The target is a bacterial DNA-binding transcriptional regulator of the ArsR family.

Target sequence: MEARPSELDKVFKALADPGRRRLLDQLHQDNGQTLSALCEHMDMTRQAVTQHLQLLEDANLVAVVWQGREKLHYLNPVPLHEIHARWISKFERKRLGVLRDLKLKLEGDGDEKT

Starting antibody Fv, with its heavy chain (HC) and light chain (LC) each numbered sequentially: VH: QVQLQESGPGLVKPSETLSLTCTVSGFSISSYNLHWVRQAPGKGLEWLGVINVKGSTYYNTPFTSRLTISVDTSKNQFSLKLSSVTAADTAVYYCARNDDTYLGHWGQGTLVTVSS VL: EIVLTQSPDFQSVTPKEKVTITCRASQSVFKFLHWYQQKPDQSPKLLIKHASELQSGIPSRFSGSGSGTDFTLTINSLEAEDAATYYCQQAFNNQWTFGQGTKLEIK

Co-folded model of the target and the binder:
């Protein structure tokens, strides 16, 4: 059922910093960047980016791909999906069932697409 | 012409250290990440580890305590040491060059037998 | 650890037939999946890189497809020299893994 508490704690700790969240956003926009490329988009030192990337790697939020000589950093969304699924299934299951029933009732003869 | 050649003893006694050298030609060893892969008789390929251009090493988890990969740029060689070997370490050992994200150039392989 | 599961483990095939081998990853490896051919007593040889890119010098009867978790190697019109073991390999993280292999034999 559950990831180990220390593994989950690593993910939450990694997400708790605005700079690390900006790094993840940058990777979402343009995945597979070198440290140097990431530094060009960040308002922080190379040393700080390096330390942030290590914490993201430790949390499995960033995966490393070696392409020839280059170390490329990729956003790995798996820990985020696991957190999202766990919270929705835990807190919203009954409420989502009610919303699903309402949706089915409203879509009786036709679907509205927005 | 890119070439990689494994060399070292073909027979190693249990509990001793397996030591292999890969001699390369046609490229500078300092320009590519370099890997070791092995294959036990009749079995599949097993990745052992890599040494990158900066000298950092990454090992397959079961081997972390026993495996050392190192480079000698002056001889254009890199090496593998696997300590405390058992019969389970009997395999053909390959060195290979990291081309992009894959292994495009392989040595011919060398069989190492661990036996009393 | 990213586990790669190949199917089938073994197949006996008639020349000129089409062969399909699959590789399933336990999590997304994006396009960082490669295919190798290994003939008896030989080193592995790269066939397909980045899921679908044919390596230079490899016959066009070989092709690859897929991304994420599901990948396929196809041999159109099998030749006798294609009898070999085929491996997929992922390079998405610092813990590279190979599939268990698929052995093809000629009938």
């Amino acid at each position: 059922m559950e990831a180990r508490p220390s593994e989950l704690d690593k993910v939450f700790k990694a997400l708790a910093d605005p700079g690390r969240r900006r790094l993840l956003d940058q990777l979402h926009q343009d995945n597979g960047q070198t440290l140097s490329a990431l530094c060009e988009h960040m308002d922080m030192t190379r040393q700080a980016v390096t330390q942030h990337l290590q914490l993201l790697e430790d949390a499995n939020l960033v995966a490393v791909v070696w392409q020839g000589r280059e170390k490329l950093h990729y956003l790995n969304p798996v820990p985020l999906h696991e957190i999202h699924a766990r919270w929705i299934s835990k807190f919203e299951r009954k409420r989502l069932g009610v919303l699903r029933d309402l949706k089915l009732k409203l879509e009786g003869d036709g679907d509205e697409k927005t | 012409q890119v070439q990689l050649q494994e060399s070292g003893p073909g027979l190693v006694k249990p509990s001793e250290t397996l030591s292999l050298t890969c001699t390369v030609s046609g490229f500078s060893i300092s320009s590519y990440n370099l890997h070791w892969v092995r294959q036990a008789p009749g079995k599949g390929l097993e990745w052992l580890g890599v040494i990158n251009v900066k000298g950092s090493t990454y090992y397959n988890t079961p081997f972390t305590s026993r495996l050392t990969i190192s480079v000698d740029t002056s001889k254009n060689q890199f090496s593998l040491k696997l300590s405390s070997v058992t019969a389970a370490d009997t395999a053909v050992y390959y060195c290979a060059r990291n081309d992009d994200t894959y292994l495009g150039h392989w040595g011919q392989g060398t069989l190492v037998t661990v036996s009393s | 650890e990213i586990v790669l599961t190949q199917s089938p483990d073994f197949q006996s095939v008639t020349p000129k037939e089409k062969v399909t081998i699959t590789c399933r990853a336990s999590q997304s490896v994006f396009k960082f999946l490669h295919w190798y051919q290994q003939k008896p007593d030989q080193s592995p040889k790269l066939l397909i890189k980045h899921a679908s890119e044919l390596q230079s010098g490899i016959p066009s009867r070989f092709s690859g497809s897929g991304s994420g978790t599901d990948f396929t190697l196809t041999i159109n019109s099998l030749e006798a020299e294609d009898a070999a073991t085929y491996y997929c390999q992922q390079a998405f993280n610092n813990q590279w893994t190979f599939g268990q292999g698929t052995k093809l034999e000629i009938k």

All structures and effects on binding described here come from computed models of the complex, not from measurements.

The first mutant changes HC threonine 101 to glutamine in CDR-H3, where the threonine rests against the target's Val65 and Gln67. It underperforms the starting design in silico and is set aside. No reliable binding arrangement is predicted for it, so the cause is uncertain, but a short, branched side chain may fit against this target strand better than a long, flexible one.

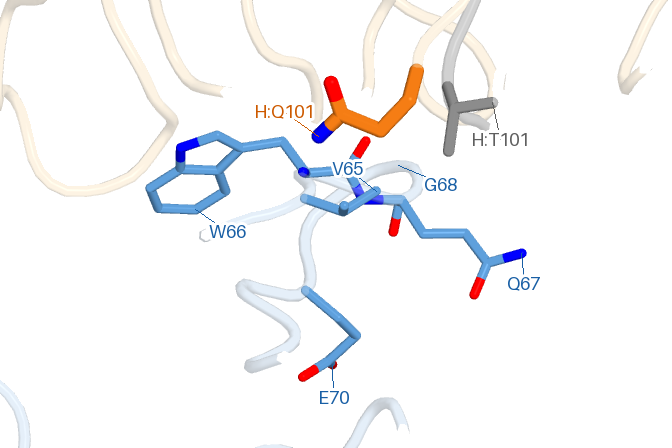
HC threonine 101 to glutamine, with the old side chain in gray, the new one in orange, and target residues including Val65 and Gln67 in blue. Throughout, dashed lines are the polar contacts of just the one model drawn; the description keeps to bonds found in a majority of the models.

In the same loop, HC asparagine 98, which only grazes target Trp66 and Gly68, is changed to glutamine. By the score, the mutant is about level with the starting design, so asparagine stays. The longer amide hydrogen-bonds to the backbone of Trp66, and LC Phe30 meets target Tyr74, but HC Asn52 loses its contact with Trp66. The gains and the loss may cancel.

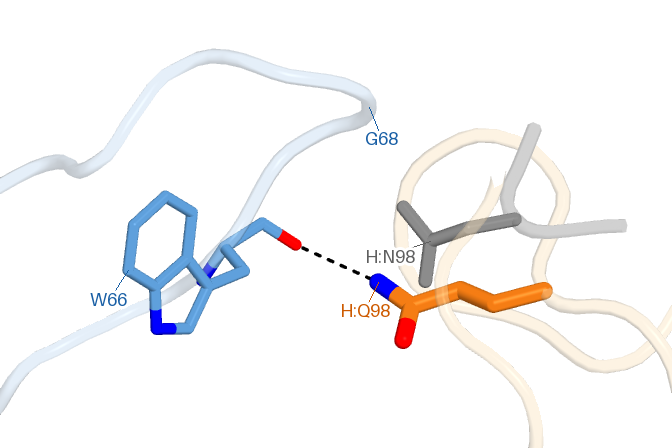
HC asparagine 98 to glutamine, beside target Trp66 and Gly68.

LC phenylalanine 32 to methionine replaces a CDR-L1 ring that lies against target Val65 and Tyr74. This mutant is inferior by the score, and its placement on the target is uncertain. Methionine is also hydrophobic, which suggests that the patch favors the flat, rigid shape of a ring.

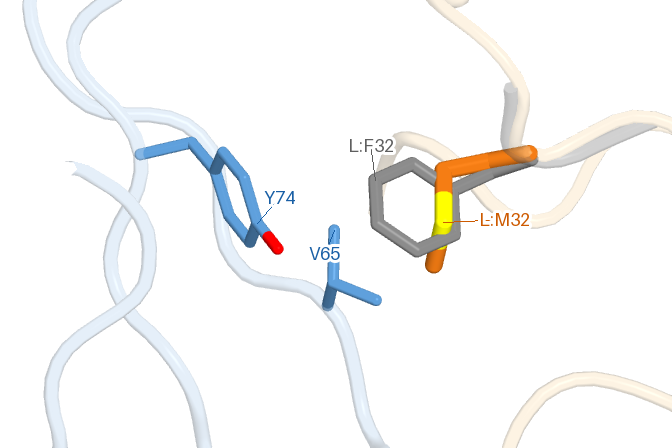
LC phenylalanine 32 to methionine, beside target Val65 and Tyr74.

HC asparagine 33 to glycine alters a CDR-H1 residue that hydrogen-bonds to the backbone of target Gly68. The mutant underperforms in silico and yields no dependable model of the complex. Glycine has no side chain to reach the target's loop, and it may also loosen the CDR.

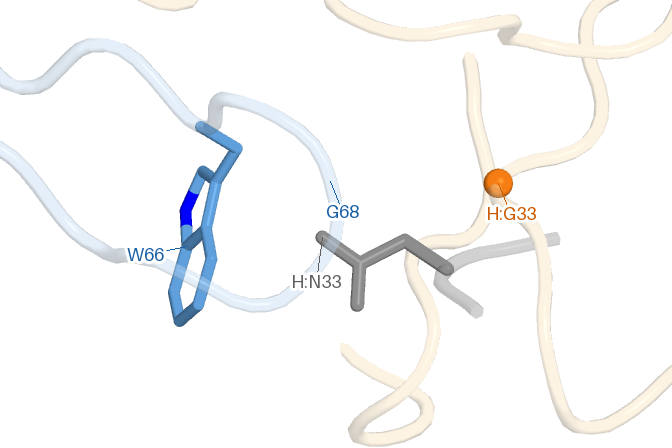
HC asparagine 33 to glycine, near target Trp66 and Gly68.

Nearby, HC serine 31 to tyrosine enlarges a residue that just brushes target Arg69. The result is inferior to the starting design by the score. Its contacts cannot be assigned with confidence, though the ring may be too bulky for this edge of the site.

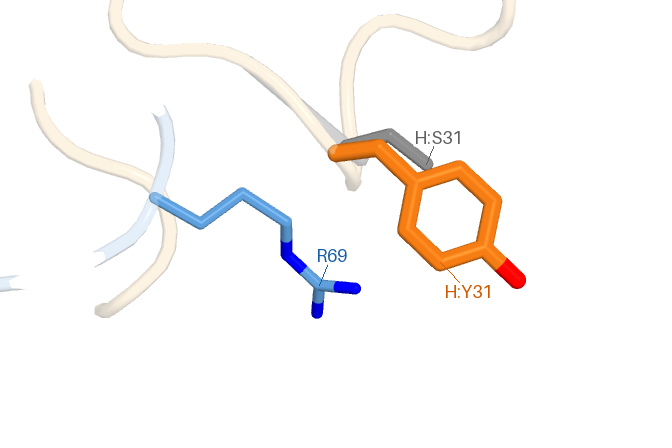
HC serine 31 to tyrosine, next to target Arg69.

In CDR-L3, LC phenylalanine 92 covers target Ala63, Val65 and Tyr74, and the next mutation turns it into arginine. In silico the mutant underperforms, with no well-defined position on the target. A charged group is probably costly to bury against these largely nonpolar side chains.

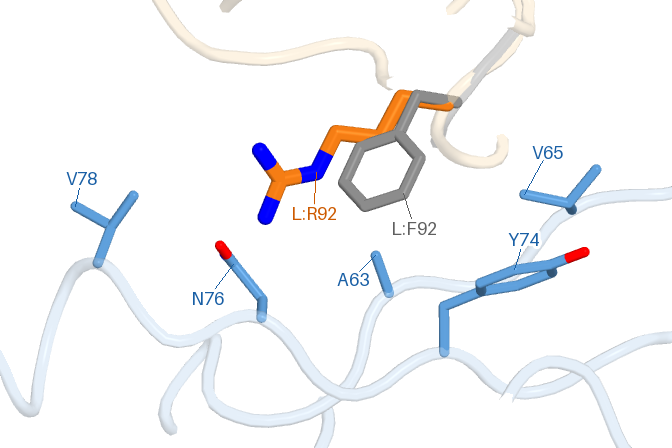
LC phenylalanine 92 to arginine, with target Ala63, Val65 and Tyr74.

HC aspartate 100 to serine shortens a CDR-H3 residue that leans on target Gln67, hydrogen-bonds to it, and pairs backbone to backbone with target Gly68. The mutant is inferior by the score and cannot be placed reliably. Serine may be too short to preserve the bond to Gln67.

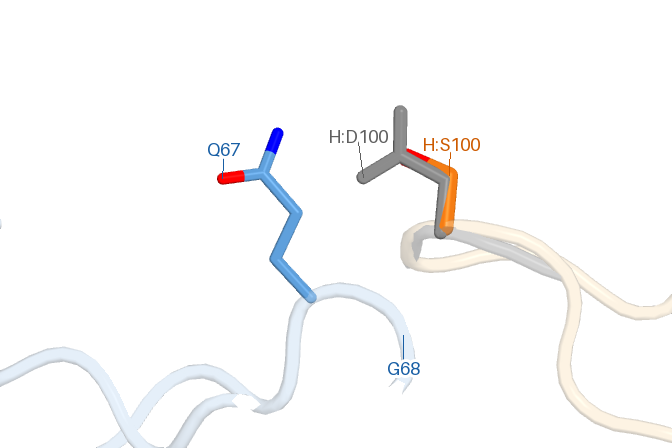
HC aspartate 100 to serine, beside target Gln67 and Gly68.

HC serine 30 to glutamate adds a charge at a CDR-H1 position with no consistent target contact. Performance in silico is essentially unchanged, and the starting design remains the best design so far. The glutamate finds no partner either, presumably because it lies too far from the target.

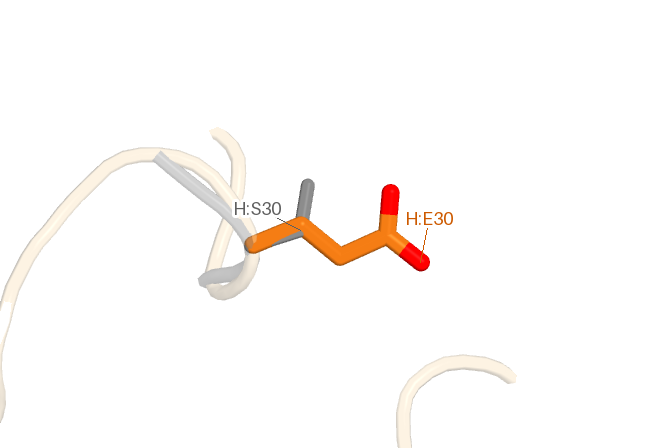
HC serine 30 to glutamate, with no target residue close enough to show.

HC lysine 54 to glutamate reverses a charge in CDR-H2, where the lysine has no lasting contact with the target. This mutant outperforms the starting design in silico and becomes the best design so far. The glutamate also lacks a stable partner, so direct contacts do not explain the gain. One possibility is a better long-range electrostatic match with target Arg69 and Lys71.

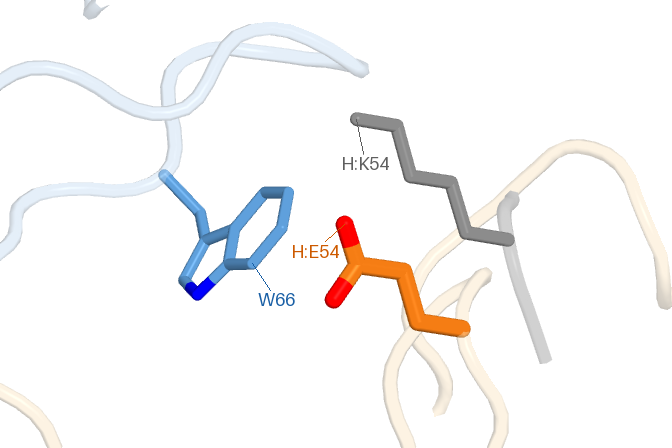
HC lysine 54 to glutamate, near target Trp66.

On that background, LC asparagine 94 is changed to glutamine in CDR-L3, where the asparagine only skims target Val64 and Trp66. The mutant is superior by the score and is carried forward. Gln94 hydrogen-bonds to target Glu57 and Trp66 and rests on Val64, suggesting that one extra methylene brings the amide within reach. Elsewhere, HC Val53 meets Trp66, and HC Glu54 forms a salt bridge with target Lys71.

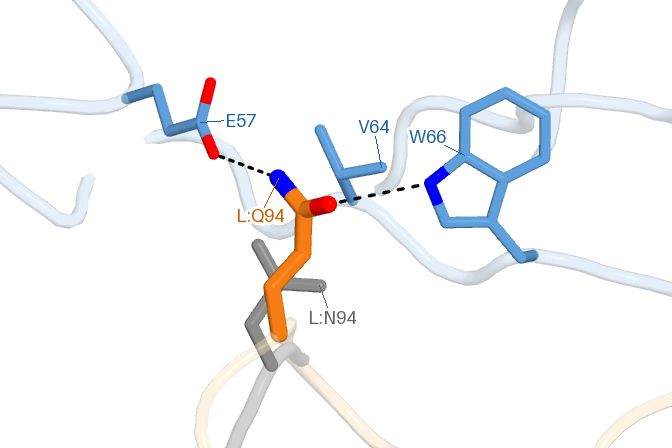
LC asparagine 94 to glutamine, with target Glu57, Val64 and Trp66.

HC threonine 101 to glutamine is now tried in this design, where the threonine lies against target Gln67. It underperforms the best design so far in silico. The glutamine makes only glancing contact with target Val65 and Trp66. Its neighbor, HC Asp100, loses the hydrogen bond to Gln67 and trades its backbone pairing with target Gly68 for a different bond to that backbone. The longer residue appears to disturb the fit of CDR-H3.

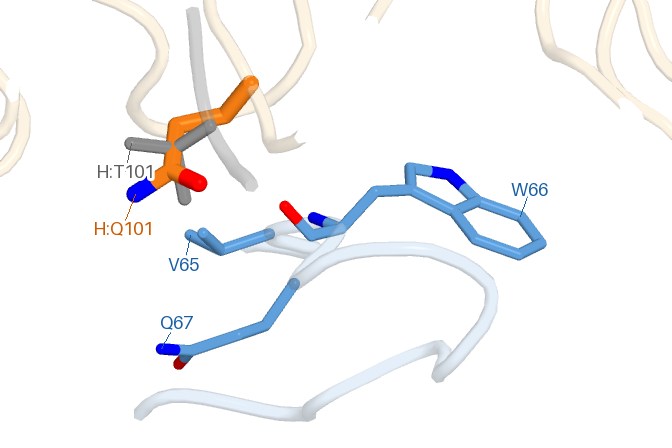
HC threonine 101 to glutamine, along target Val65, Trp66 and Gln67.

LC phenylalanine 92 to tyrosine adds a hydroxyl to a ring that now touches target Ala63, Tyr74 and Asn76. By the score the mutant is far inferior, and no trustworthy complex emerges. Taken with the arginine result, this suggests that the site has little tolerance for added polarity or length.

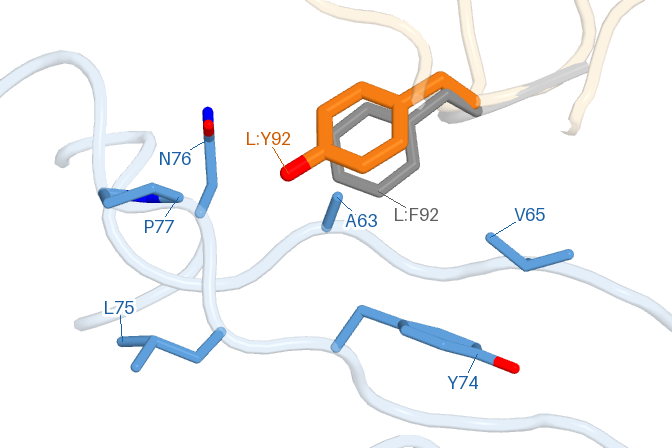
LC phenylalanine 92 to tyrosine, with target Ala63, Val65, Tyr74 and Asn76.

The next mutant changes HC asparagine 33, which at this stage sits against target Trp66, to tyrosine. It outperforms the best design so far in silico and takes its place. Tyr33 spreads across target Trp66, Arg69 and Glu70, and its backbone bonds to that of Gly68. HC Ser31 gains a backbone bond with Arg69, while HC His35 and Trp47 replace HC residues 52 to 54 around Trp66. A large ring probably fills space that asparagine and glycine leave open.

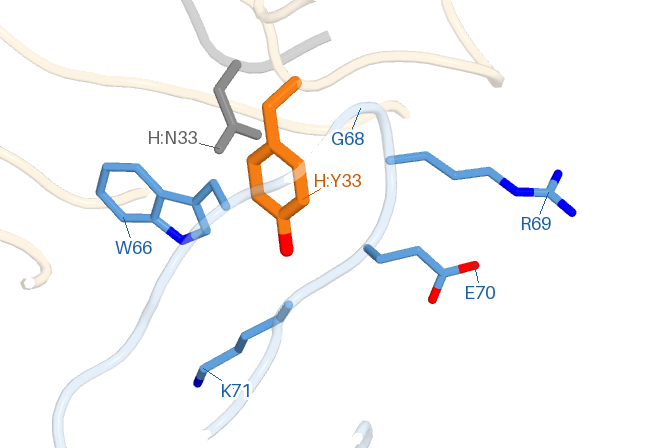
HC asparagine 33 to tyrosine, with target Trp66, Gly68, Arg69 and Glu70.

With HC Tyr33 in place, HC threonine 101 touches target Val65 and Gln67 and is again changed to glutamine. The mutant underperforms by a wide margin in silico and has no clear binding arrangement. Losses on three backgrounds point to a local preference for the compact threonine.

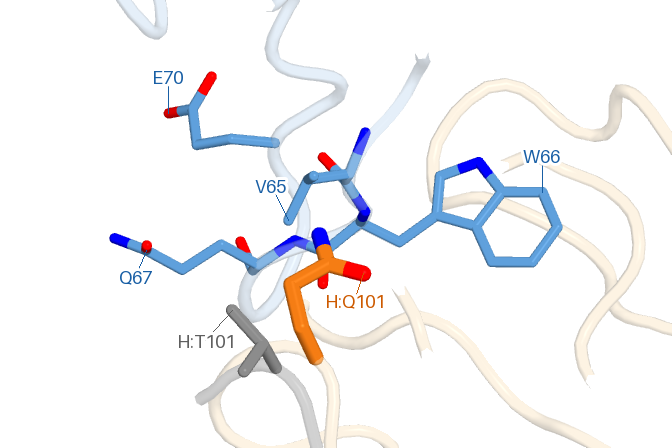
HC threonine 101 to glutamine, near target Val65, Trp66, Gln67 and Glu70.

Four mutations are then made together: HC asparagine 52 to aspartate, HC valine 53 to isoleucine, HC asparagine 98 to glutamine, and LC phenylalanine 30 to leucine. Beforehand, Asn52 and Val53 have no persistent target contact, Asn98 rests on target Trp66 and bonds to its backbone, and Phe30 touches target Pro77. The combination is superior by the score, and all four are kept.

HC Asp52 forms a salt bridge with target Lys71, HC Ile53 reaches target Arg69, HC Gln98 retains the bond to the Trp66 backbone, and LC Leu30 lies against target Tyr74. LC Gln94 also gains a hydrogen bond to Trp66, whereas HC Ser31 and Tyr33 lose their backbone bonds and Tyr33 leaves target Glu70. Charge pairing and new packing plausibly outweigh these losses, but no single mutation can be credited. Gln98 alone made little difference in the starting design.

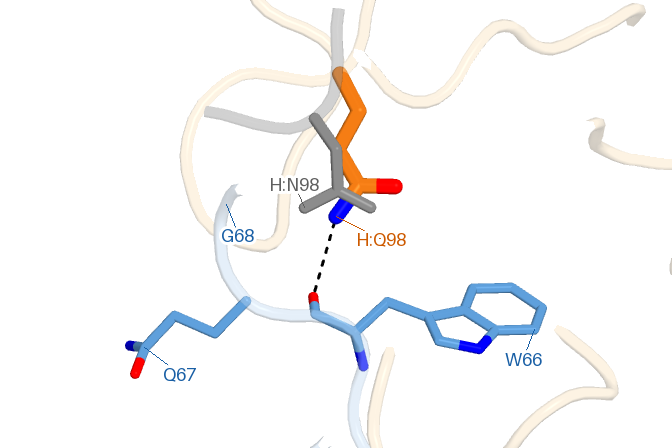
HC asparagine 98 to glutamine, beside target Trp66, Gln67 and Gly68.

LC phenylalanine 32, still against target Val65 and Tyr74, is next changed to leucine. This mutant is far inferior to the best design so far by the score, and its contacts are unresolved. Neither leucine nor methionine substitutes for the ring, so hydrophobicity alone seems insufficient here.

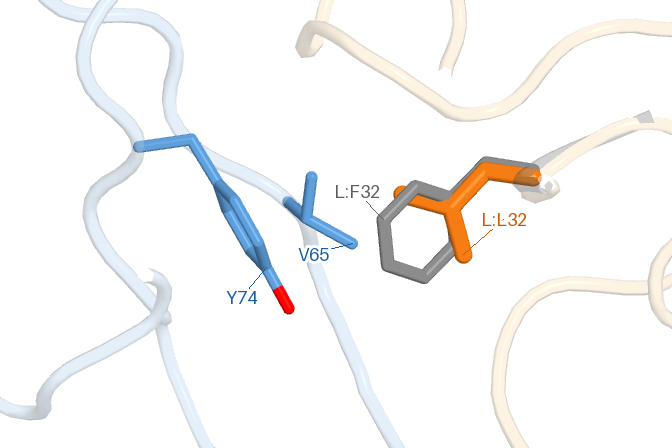
LC phenylalanine 32 to leucine, beside target Val65 and Tyr74.

LC glutamine 94 to phenylalanine replaces a residue that hydrogen-bonds to target Glu57 and Trp66 and nestles against Val64 and Trp66. In silico the mutant underperforms severely, with no convincing placement on the target. The ring cannot supply those hydrogen bonds and may crowd the acidic Glu57.

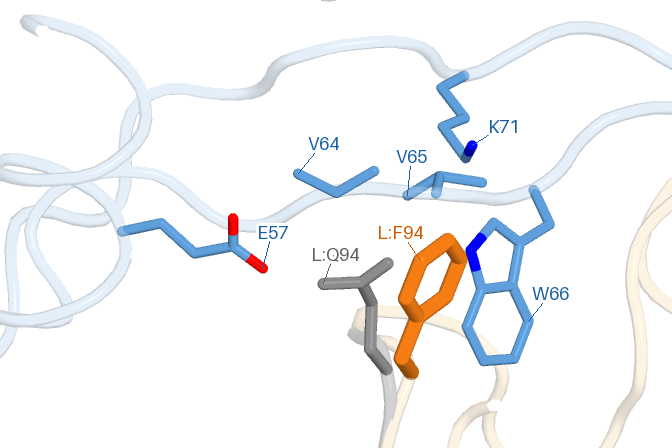
LC glutamine 94 to phenylalanine, with target Glu57, Val64 and Trp66.

The best design overall is therefore the one produced by the four combined mutations, and it is far superior to the starting design by the score. It differs from the start by HC Tyr33, Asp52, Ile53, Glu54 and Gln98, and by LC Leu30 and Gln94.

Final sequence: VH: QVQLQESGPGLVKPSETLSLTCTVSGFSISSYYLHWVRQAPGKGLEWLGVIDIEGSTYYNTPFTSRLTISVDTSKNQFSLKLSSVTAADTAVYYCARQDDTYLGHWGQGTLVTVSS VL: EIVLTQSPDFQSVTPKEKVTITCRASQSVLKFLHWYQQKPDQSPKLLIKHASELQSGIPSRFSGSGSGTDFTLTINSLEAEDAATYYCQQAFNQQWTFGQGTKLEIK

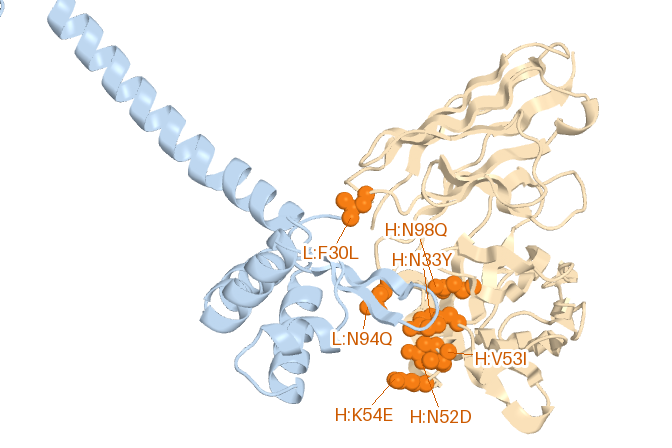
The final complex, with the target in pale blue, the binder in pale orange, and side chains that differ from the start as orange spheres.

The predictions favor a binder that surrounds target Trp66 with aromatic and nonpolar side chains, here HC Tyr33, His35, Trp47, Val50 and Tyr58 and LC Trp96. They also favor polar groups with enough reach to hydrogen-bond: LC Gln94 to target Glu57 and Trp66, and HC Asp100 to target Gln67. The target patch of Ala63, Val65 and Tyr74 is best served, among the residues tried, by phenylalanines at LC 32 and 92. Acidic residues in CDR-H2 appear to suit the region around target Lys71.

For predicted binding, the changes to avoid are methionine or leucine at LC 32, a hydroxyl or positive charge at LC 92, and phenylalanine at LC 94. On the heavy chain, the models disfavor tyrosine at 31, removing the side chain at 33, shortening Asp100 to serine, and lengthening the compact Thr101 to glutamine.